# Side-chain substitutions in a minibinder against elicitin

The target was elicitin, from Oomycota.

Target sequence: MKSFAVVAAAACLVAKTFAYSTDPCPADEISKLIAIAVNPALPPCQEASGYTLVPPAGYPSQTQIELMCLTAECHTTISALQALNPSDCVTTFADVSLNVKNITDSFEPACKALGLGRR

Starting minibinder sequence: NLEAFKEFIEQFIPNIDFEEFLEFFENEVEENAGESHSEEAKKAVERIFDILREIFGDEDPEKEKKLEKAQKKVLKKLEKQ

This is the structural model for those sequences.
Amino acid sequence: MKSFAVVAAAACLVAKTFAYSTDPCPADEISKLIAIAVNPALPPCQEASGYTLVPPAGYPSQTQIELMCLTAECHTTISALQALNPSDCVTTFADVSLNVKNITDSFEPACKALGLGRR
Amino acid sequence: NLEAFKEFIEQFIPNIDFEEFLEFFENEVEENAGESHSEEAKKAVERIFDILREIFGDEDPEKEKKLEKAQKKVLKKLEKQ
Repeated sequence: MKSFAVVAAAACLVAKTFAYSTDPCPADEISKLIAIAVNPALPPCQEASGYTLVPPAGYPSQTQIELMCLTAECHTTISALQALNPSDCVTTFADVSLNVKNITDSFEPACKALGLGRR
Repeated sequence: NLEAFKEFIEQFIPNIDFEEFLEFFENEVEENAGESHSEEAKKAVERIFDILREIFGDEDPEKEKKLEKAQKKVLKKLEKQ
């Protein structure tokens, strides 16, 4: 019982300690965001959700996440960005900072947790 | 919002290796344009290259010429598919 509970707690702690880096992104990382800007799914995603991924406007709000989960073009856009393998680093624009890897890692799990996962 | 997008890219211009950026961007833009022949994809490519030419062309006219050549190359590949 104690050993099993310790193993379960350790698994949870490992997930929490995989916090994202606060190091600034090298300039090469923005090319991934620029490449996504040619994806025809991006404009419908931004329009439907109100979230601007390119240029980044910070992290999406809860309402924006919900709208993105309900928008097929947002799933397409985030999957394409995830396929570009964003680095674990912080991009800053207009005094807001965000980690793109955090967004692409978090999107589908957040949709599933809300009961809005892609099927 | 093209002006916000331009401002975002301009933050990184002093630190960008243009030749590395251009080669990476040429390789990735075809994949992210979706199915080749889409008019939306071609418009997106044209719009993005227009912005890049404005940004890098203000800095260096030779970069503007390289971007124009890269745009033609990408659009030609999209039309062939």

Every structure, and every verdict on whether a substitution strengthened, weakened or maintained binding, came from computation rather than measurement.

## 1. A33F/E40Q/L52F

The starting sequence served as the first reference, meaning the best design so far. Its Ala33 and Glu40 only grazed target Val38 and Pro40, respectively, and Leu52 had no consistent partner. With A33F/E40Q/L52F, the design ranked worse and was set aside. It could not be placed reliably on elicitin, leaving its contacts unknown. The added rings may have crowded the interface or the binder's own helices.

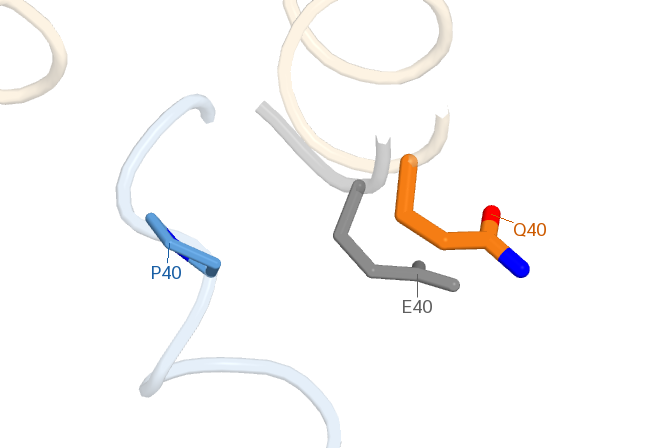
E40Q near target Pro40, with the variant overlaid on the earlier pose (old side chain gray, new one orange, target residues blue). These views use one predicted model apiece and draw its polar contacts as dashes; only those that persist from model to model count as bonds in the text.

## 2. E7D/F25R

E7D/F25R altered binder Glu7, which lay against target Phe93, and binder Phe25, which covered target Ile34 and Ala35. The pair was predicted to diminish binding and was not kept. No dependable complex emerged. A charged arginine would plausibly suit that nonpolar patch poorly, although shortening residue 7 may also have contributed.

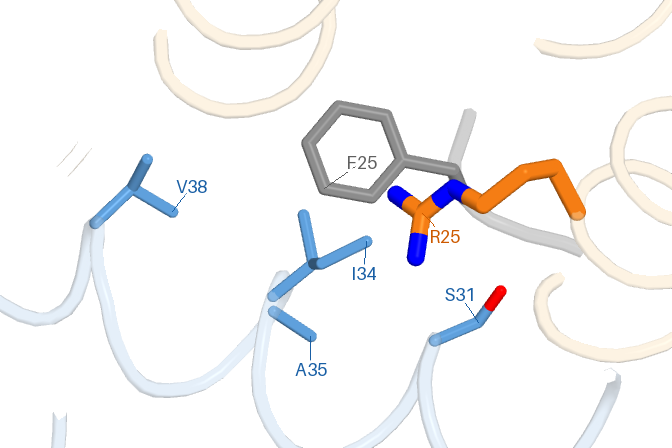
F25R beside target Ser31, Ile34, Ala35 and Val38.

## 3. N32M/A44R

Before N32M/A44R, binder Asn32 skimmed a target surface that included Ala35, Ile36 and Asn39, while binder Ala44 rested on target Val38. This design came out far ahead in the prediction and became the reference.

Met32 settled against target Ala35, Ile36 and Asn39. Arg44 retained the contact with target Val38, reached target Pro43 and hydrogen-bonded to the backbone of target Ala37. Methionine probably filled a loosely occupied space, while arginine offered both a long aliphatic stem and a hydrogen-bond donor. Their contributions could not be separated.

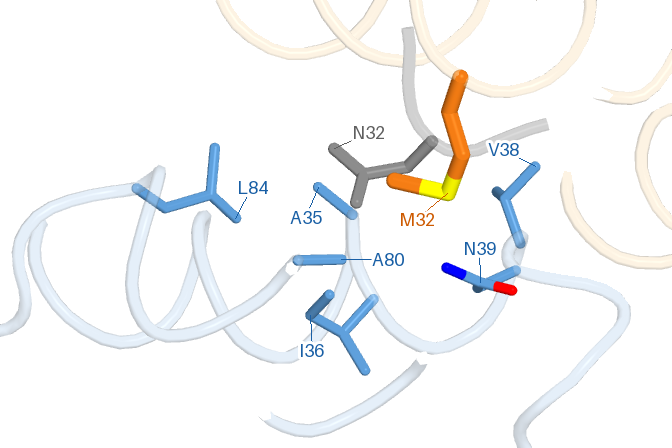
N32M among target Ala35, Ile36, Val38, Asn39, Ala80 and Leu84.

## 4. I16M/R47I

I16M/R47I replaced Ile16, a binder loop residue touching target Ala27, and Arg47, which made no lasting contact from helix 3. The ranking was essentially unchanged, so the reference stood. Met16 only brushed target Ala27, Asp28 and Ser31, Ile47 remained unengaged, and binder Leu52 lost a contact with target Ile34. Close packing by residue 16 therefore seemed dispensable in this setting.

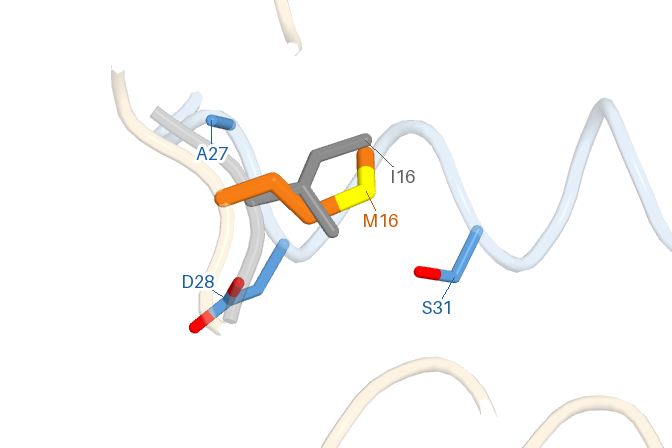
I16M near target Ala27, Asp28 and Ser31.

## 5. F12L/F25Y

Binder Phe12 contacted target Ala27 and Ile30, and binder Phe25 spanned target Ile34, Ala35 and Val38. Changing both through F12L/F25Y was predicted to be severely damaging, and the design was dropped. Its position on the target was uncertain. Leucine may have underfilled the site at 12, or the hydroxyl at 25 may have been buried without a partner.

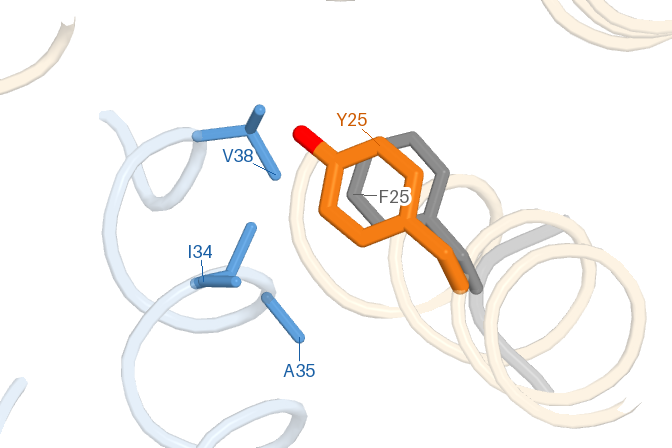
F25Y beside target Ile34, Ala35 and Val38.

## 6. F12Y/V74L

F12Y/V74L added a hydroxyl to the binder ring facing target Ala27 and Ile30, and enlarged Val74, a helix 4 residue with no regular target contact. The design ranked much lower and was not retained. Tyr12 stayed against target Ile30 and hydrogen-bonded to the backbone of target Thr92, but left target Ala27. Binder Ser36 gained contact with target Pro40, while binder Leu52 parted from target Ile34. These modest shifts did not clearly explain so large a decline.

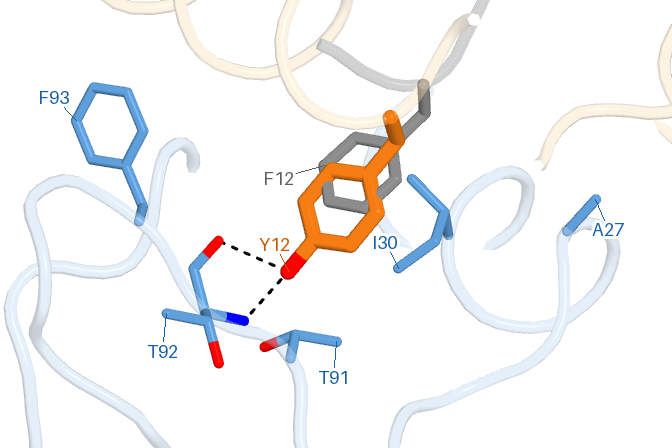
F12Y among target Ala27, Ile30, Thr91, Thr92 and Phe93.

## 7. F12Y/N27R/S36F

F12Y/N27R/S36F combined the same substitution near target Ala27 and Ile30 with changes at binder Asn27, which lacked a stable partner, and loop residue Ser36, which grazed target Pro40. The combination was predicted to boost binding and became the reference.

Tyr12 again bonded to the backbone of target Thr92, this time keeping both Ala27 and Ile30. Phe36 lay against target Asn39 and Pro40, whereas Arg27 found no partner. Aromatic rings pack well on proline, making Phe36 a plausible contributor. The contrast with design 6 suggested that the accompanying substitutions mattered more than the tyrosine's hydrogen bond alone.

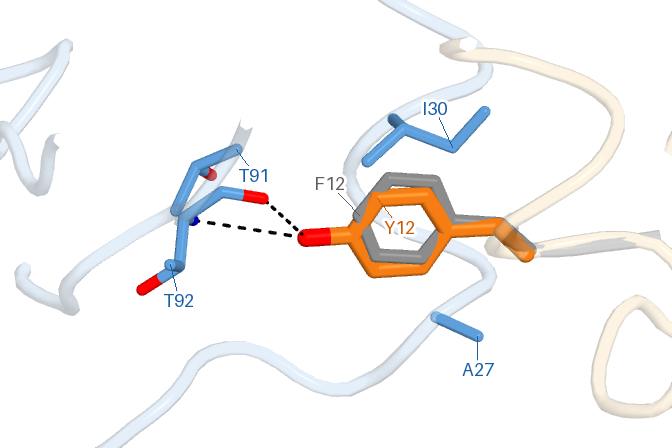
F12Y with target Ala27, Ile30, Thr91 and Thr92.

## 8. E7R/E30L/I48V

Binder Glu7 touched target Phe93, binder Glu30 had no persistent contact, and binder Ile48 met target Ala37 and Val38. E7R/E30L/I48V was predicted to be tolerated, without displacing the reference. Arg7 and Val48 kept their predecessors' partners. Binder Ala41 and Val45 gained contacts with target Pro40 and Val38, respectively, while binder Asp17 lost a backbone hydrogen bond to target Asp28. The sign of the charge at position 7 appeared to matter little.

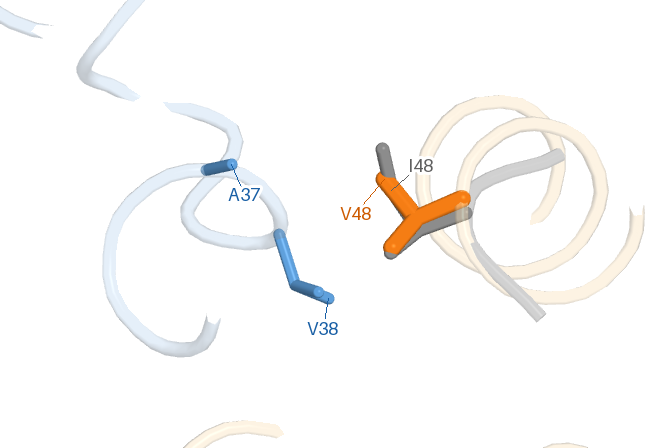
I48V against target Ala37 and Val38.

## 9. E20G/E40A

E20G/E40A removed the carboxylates of binder Glu20, which sat near the likewise negative target Asp28, and binder Glu40, then without a steady partner. The design ranked about level with the reference and was not adopted. Neither new residue engaged elicitin. The repulsion may have been weak, or its relief offset by placing glycine in a helix.

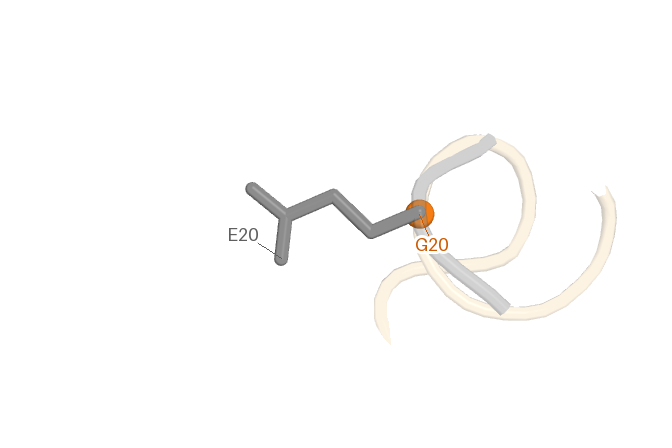
E20G, with no target residue near enough to draw.

## 10. Q11K/I16V/F36H

In the reference, Gln11 hydrogen-bonded to the backbone of target Thr92, Ile16 met target Ala27 and Ile30, and Phe36 covered target Asn39 and Pro40. Q11K/I16V/F36H came out far behind in the prediction and was discarded.

Lys11 preserved the hydrogen bond, but Val16 kept only target Ala27, and His36 only target Pro40. Binder Phe8, Tyr12 and Asp17 also lost their respective links to target Thr91, Ala27 and Asp28. Thinner nonpolar packing at both ends of the interface was a likely cause.

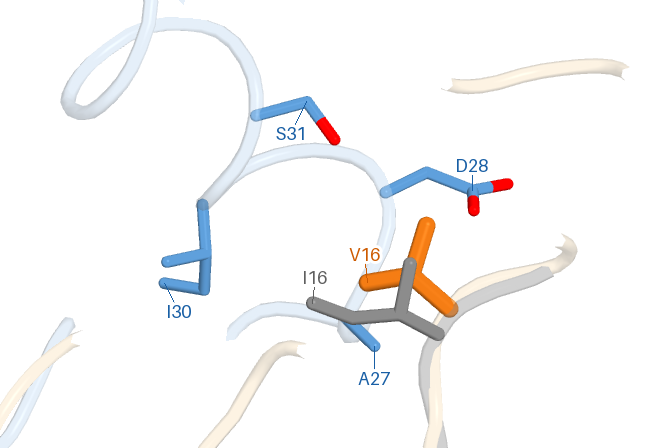
I16V near target Ala27, Asp28, Ile30 and Ser31.

## 11. F25M/A41L

F25M/A41L exchanged the binder ring lying over target Ile34, Ala35 and Val38, and enlarged binder Ala41, which scarcely reached target Pro40. The pair was predicted to be advantageous and was carried forward.

Met25 retained target Ile34 and Ala35, and Leu41 pressed against target Pro40. Binder Phe24 and Glu28 gained target Ala35, and Met32 gained target Val38, although binder Phe5 and Val29 lost contacts. A flexible, still nonpolar methionine may have let helix 2 settle differently, leucine may have filled a gap, or both.

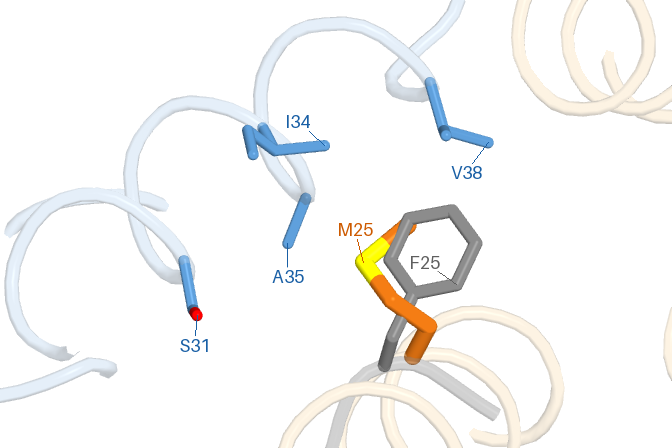
F25M beside target Ser31, Ile34, Ala35 and Val38.

## 12. E31K/A70L

Neither binder Glu31 in helix 2 nor Ala70 in helix 4 regularly touched elicitin. E31K/A70L left the ranking much as it was, and the reference remained. Lys31 and Leu70 also stayed clear of the target, which probably explained why a charge reversal and added bulk made little difference.

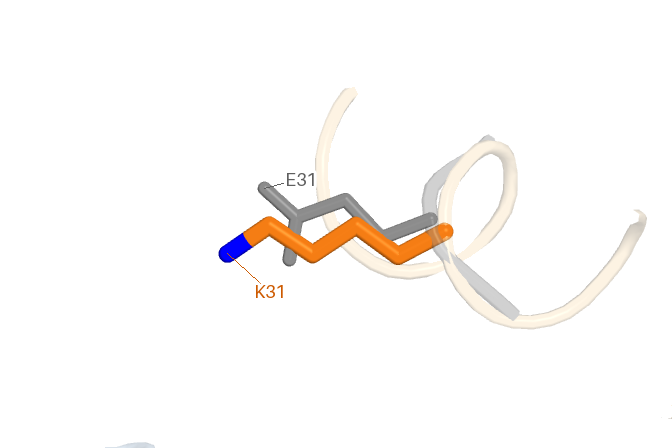
E31K, with no target residue within drawing range.

## 13. I48V/E64G

I48V/E64G trimmed binder Ile48, which faced target Ala37 and Val38, and removed the side chain of Glu64, outside the interface in helix 4. The prediction was neutral, and neither substitution was kept. Val48 held the same partners and Gly64 had none. As in design 8, the extra carbon of isoleucine seemed unnecessary.

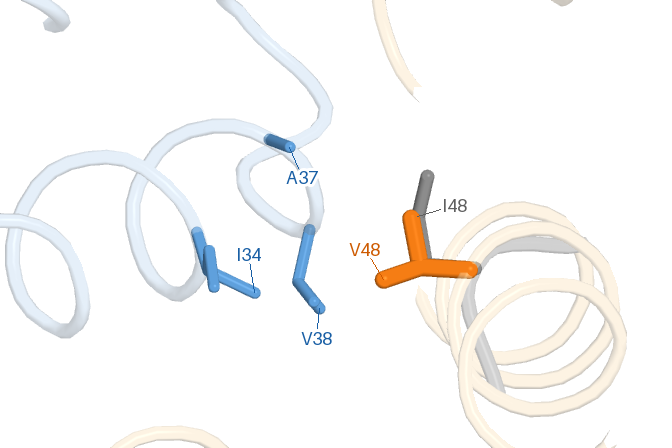
I48V with target Ile34, Ala37 and Val38.

## 14. D17H/F21Q/V45L

Binder Asp17 made a backbone hydrogen bond with target Asp28, Phe21 lay across target Ser31 and Ile34, and Val45 lightly touched target Val38. After D17H/F21Q/V45L, the design ranked far worse and was set aside.

His17 only grazed target Asp28, while Leu45 packed against target Val38. Gln21 kept the ring's partners and added hydrogen bonds to target Ser31, including its backbone. Despite gains by binder Phe5 and Arg27, Ala4, Phe8 and Tyr12 in helix 1 all lost contacts. The new polar bonds apparently could not compensate for losing the ring, the loop's hydrogen bond or that packing.

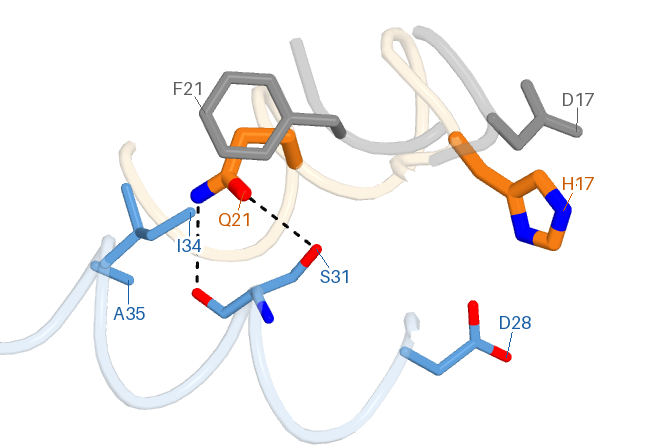
F21Q and D17H near target Asp28, Ser31, Ile34 and Ala35.

## 15. E7D/L41A/I48L

E7D/L41A/I48L affected binder Glu7 on target Phe93, Leu41 on target Pro40, and Ile48 on target Ala37 and Val38. Binding was predicted to diminish sharply, so the reference was retained. No trustworthy arrangement of the complex was obtained. Shortening residues 7 and 41 may have removed useful packing, and leucine at 48 lacked the β-branching shared by isoleucine and valine. Any of these could have been responsible.

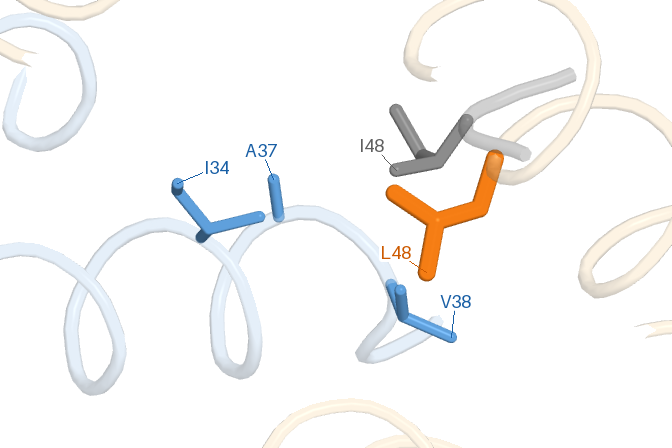
I48L near target Ile34, Ala37 and Val38, with the variant overlaid on the earlier pose.

## 16. E40A/E46R

Binder Glu40 now rested on target Pro40, whereas binder Glu46 had no enduring contact. E40A/E46R was predicted to be tolerated, leaving the reference in place. Ala40 still reached the proline and Arg46 remained unengaged, suggesting that the contact at position 40 did not need a carboxylate.

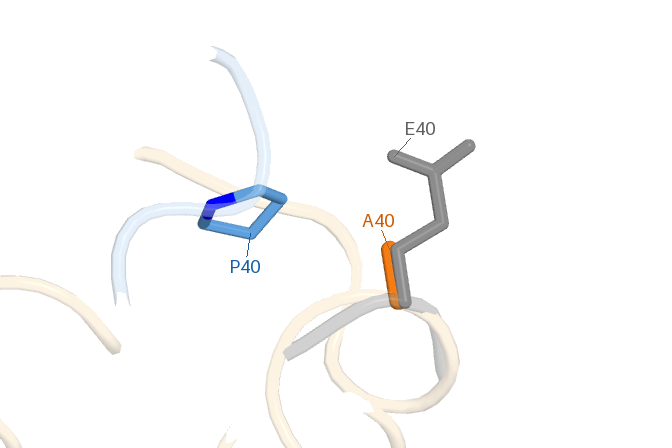
E40A beside target Pro40.

## 17. F21L/F36D

F21L/F36D replaced binder Phe21, on target Ser31 and Ile34, and binder Phe36, which by then contacted target Asn39, Pro40, Ala41 and Thr76. The design fell well behind in the prediction and was not kept.

Leu21 maintained the same partners, but Asp36 merely brushed target Pro40. Contacts grew around target Ile34 and Val38 and receded at target Ala27 and Phe93. Putting a short, charged side chain on a largely nonpolar patch was the most evident explanation, although a cost from F21L could not be excluded.

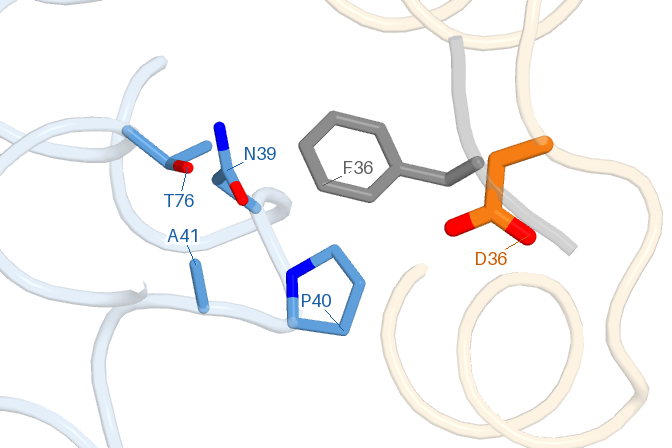
F36D with target Asn39, Pro40, Ala41 and Thr76.

## The final design and the preferences of elicitin

Design 11 was the best overall and ranked far higher than the start. It carried F12Y/F25M/N27R/N32M/S36F/A41L/A44R, and its interface was predicted with confidence.

Final sequence: NLEAFKEFIEQYIPNIDFEEFLEFMEREVEEMAGEFHSEELKKRVERIFDILREIFGDEDPEKEKKLEKAQKKVLKKLEKQ

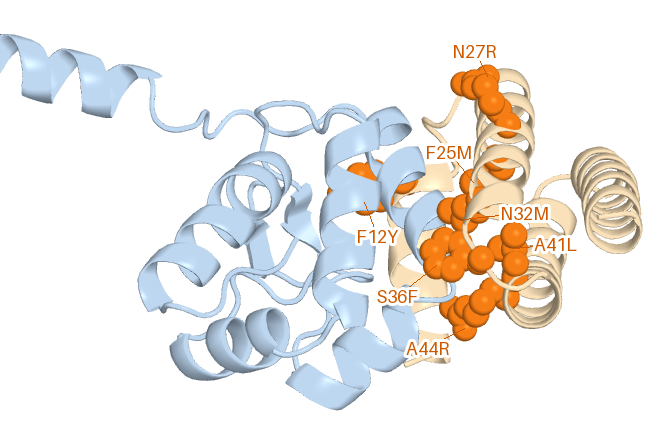
The final complex, with the target pale blue, the binder pale orange and side chains differing from the start as orange spheres.

The predictions favored broad nonpolar packing supplemented by hydrogen bonds to the target backbone. In binder helix 1, Phe8, which was never varied, contacted target Ile30, Leu33, Pro55, Pro56, Thr91 and Phe93, while binder Gln11 and Tyr12 bonded to target Thr92. Along helix 2, aromatic Phe21 and Phe24 and flexible Met25 and Met32 covered the target from Ser31 to Asn39. Around target Pro40, the favored binder had an aromatic ring at 36, leucine at 41 and an arginine at 44 that reached the backbone of target Ala37. Position 48 accepted isoleucine or valine, position 7 accepted a long side chain of either charge, and positions 20, 30, 31, 40, 46 and 47 appeared permissive.

The predictions disfavored designs that removed the rings at binder positions 12, 21 or 36, put arginine or tyrosine at 25, shortened residue 7 to aspartate, or added rings at 33 and 52. Because substitutions always came in groups, each of these preferences remained an inference. Overall, added hydrogen bonds were favored only where the surrounding nonpolar packing was largely preserved or extended.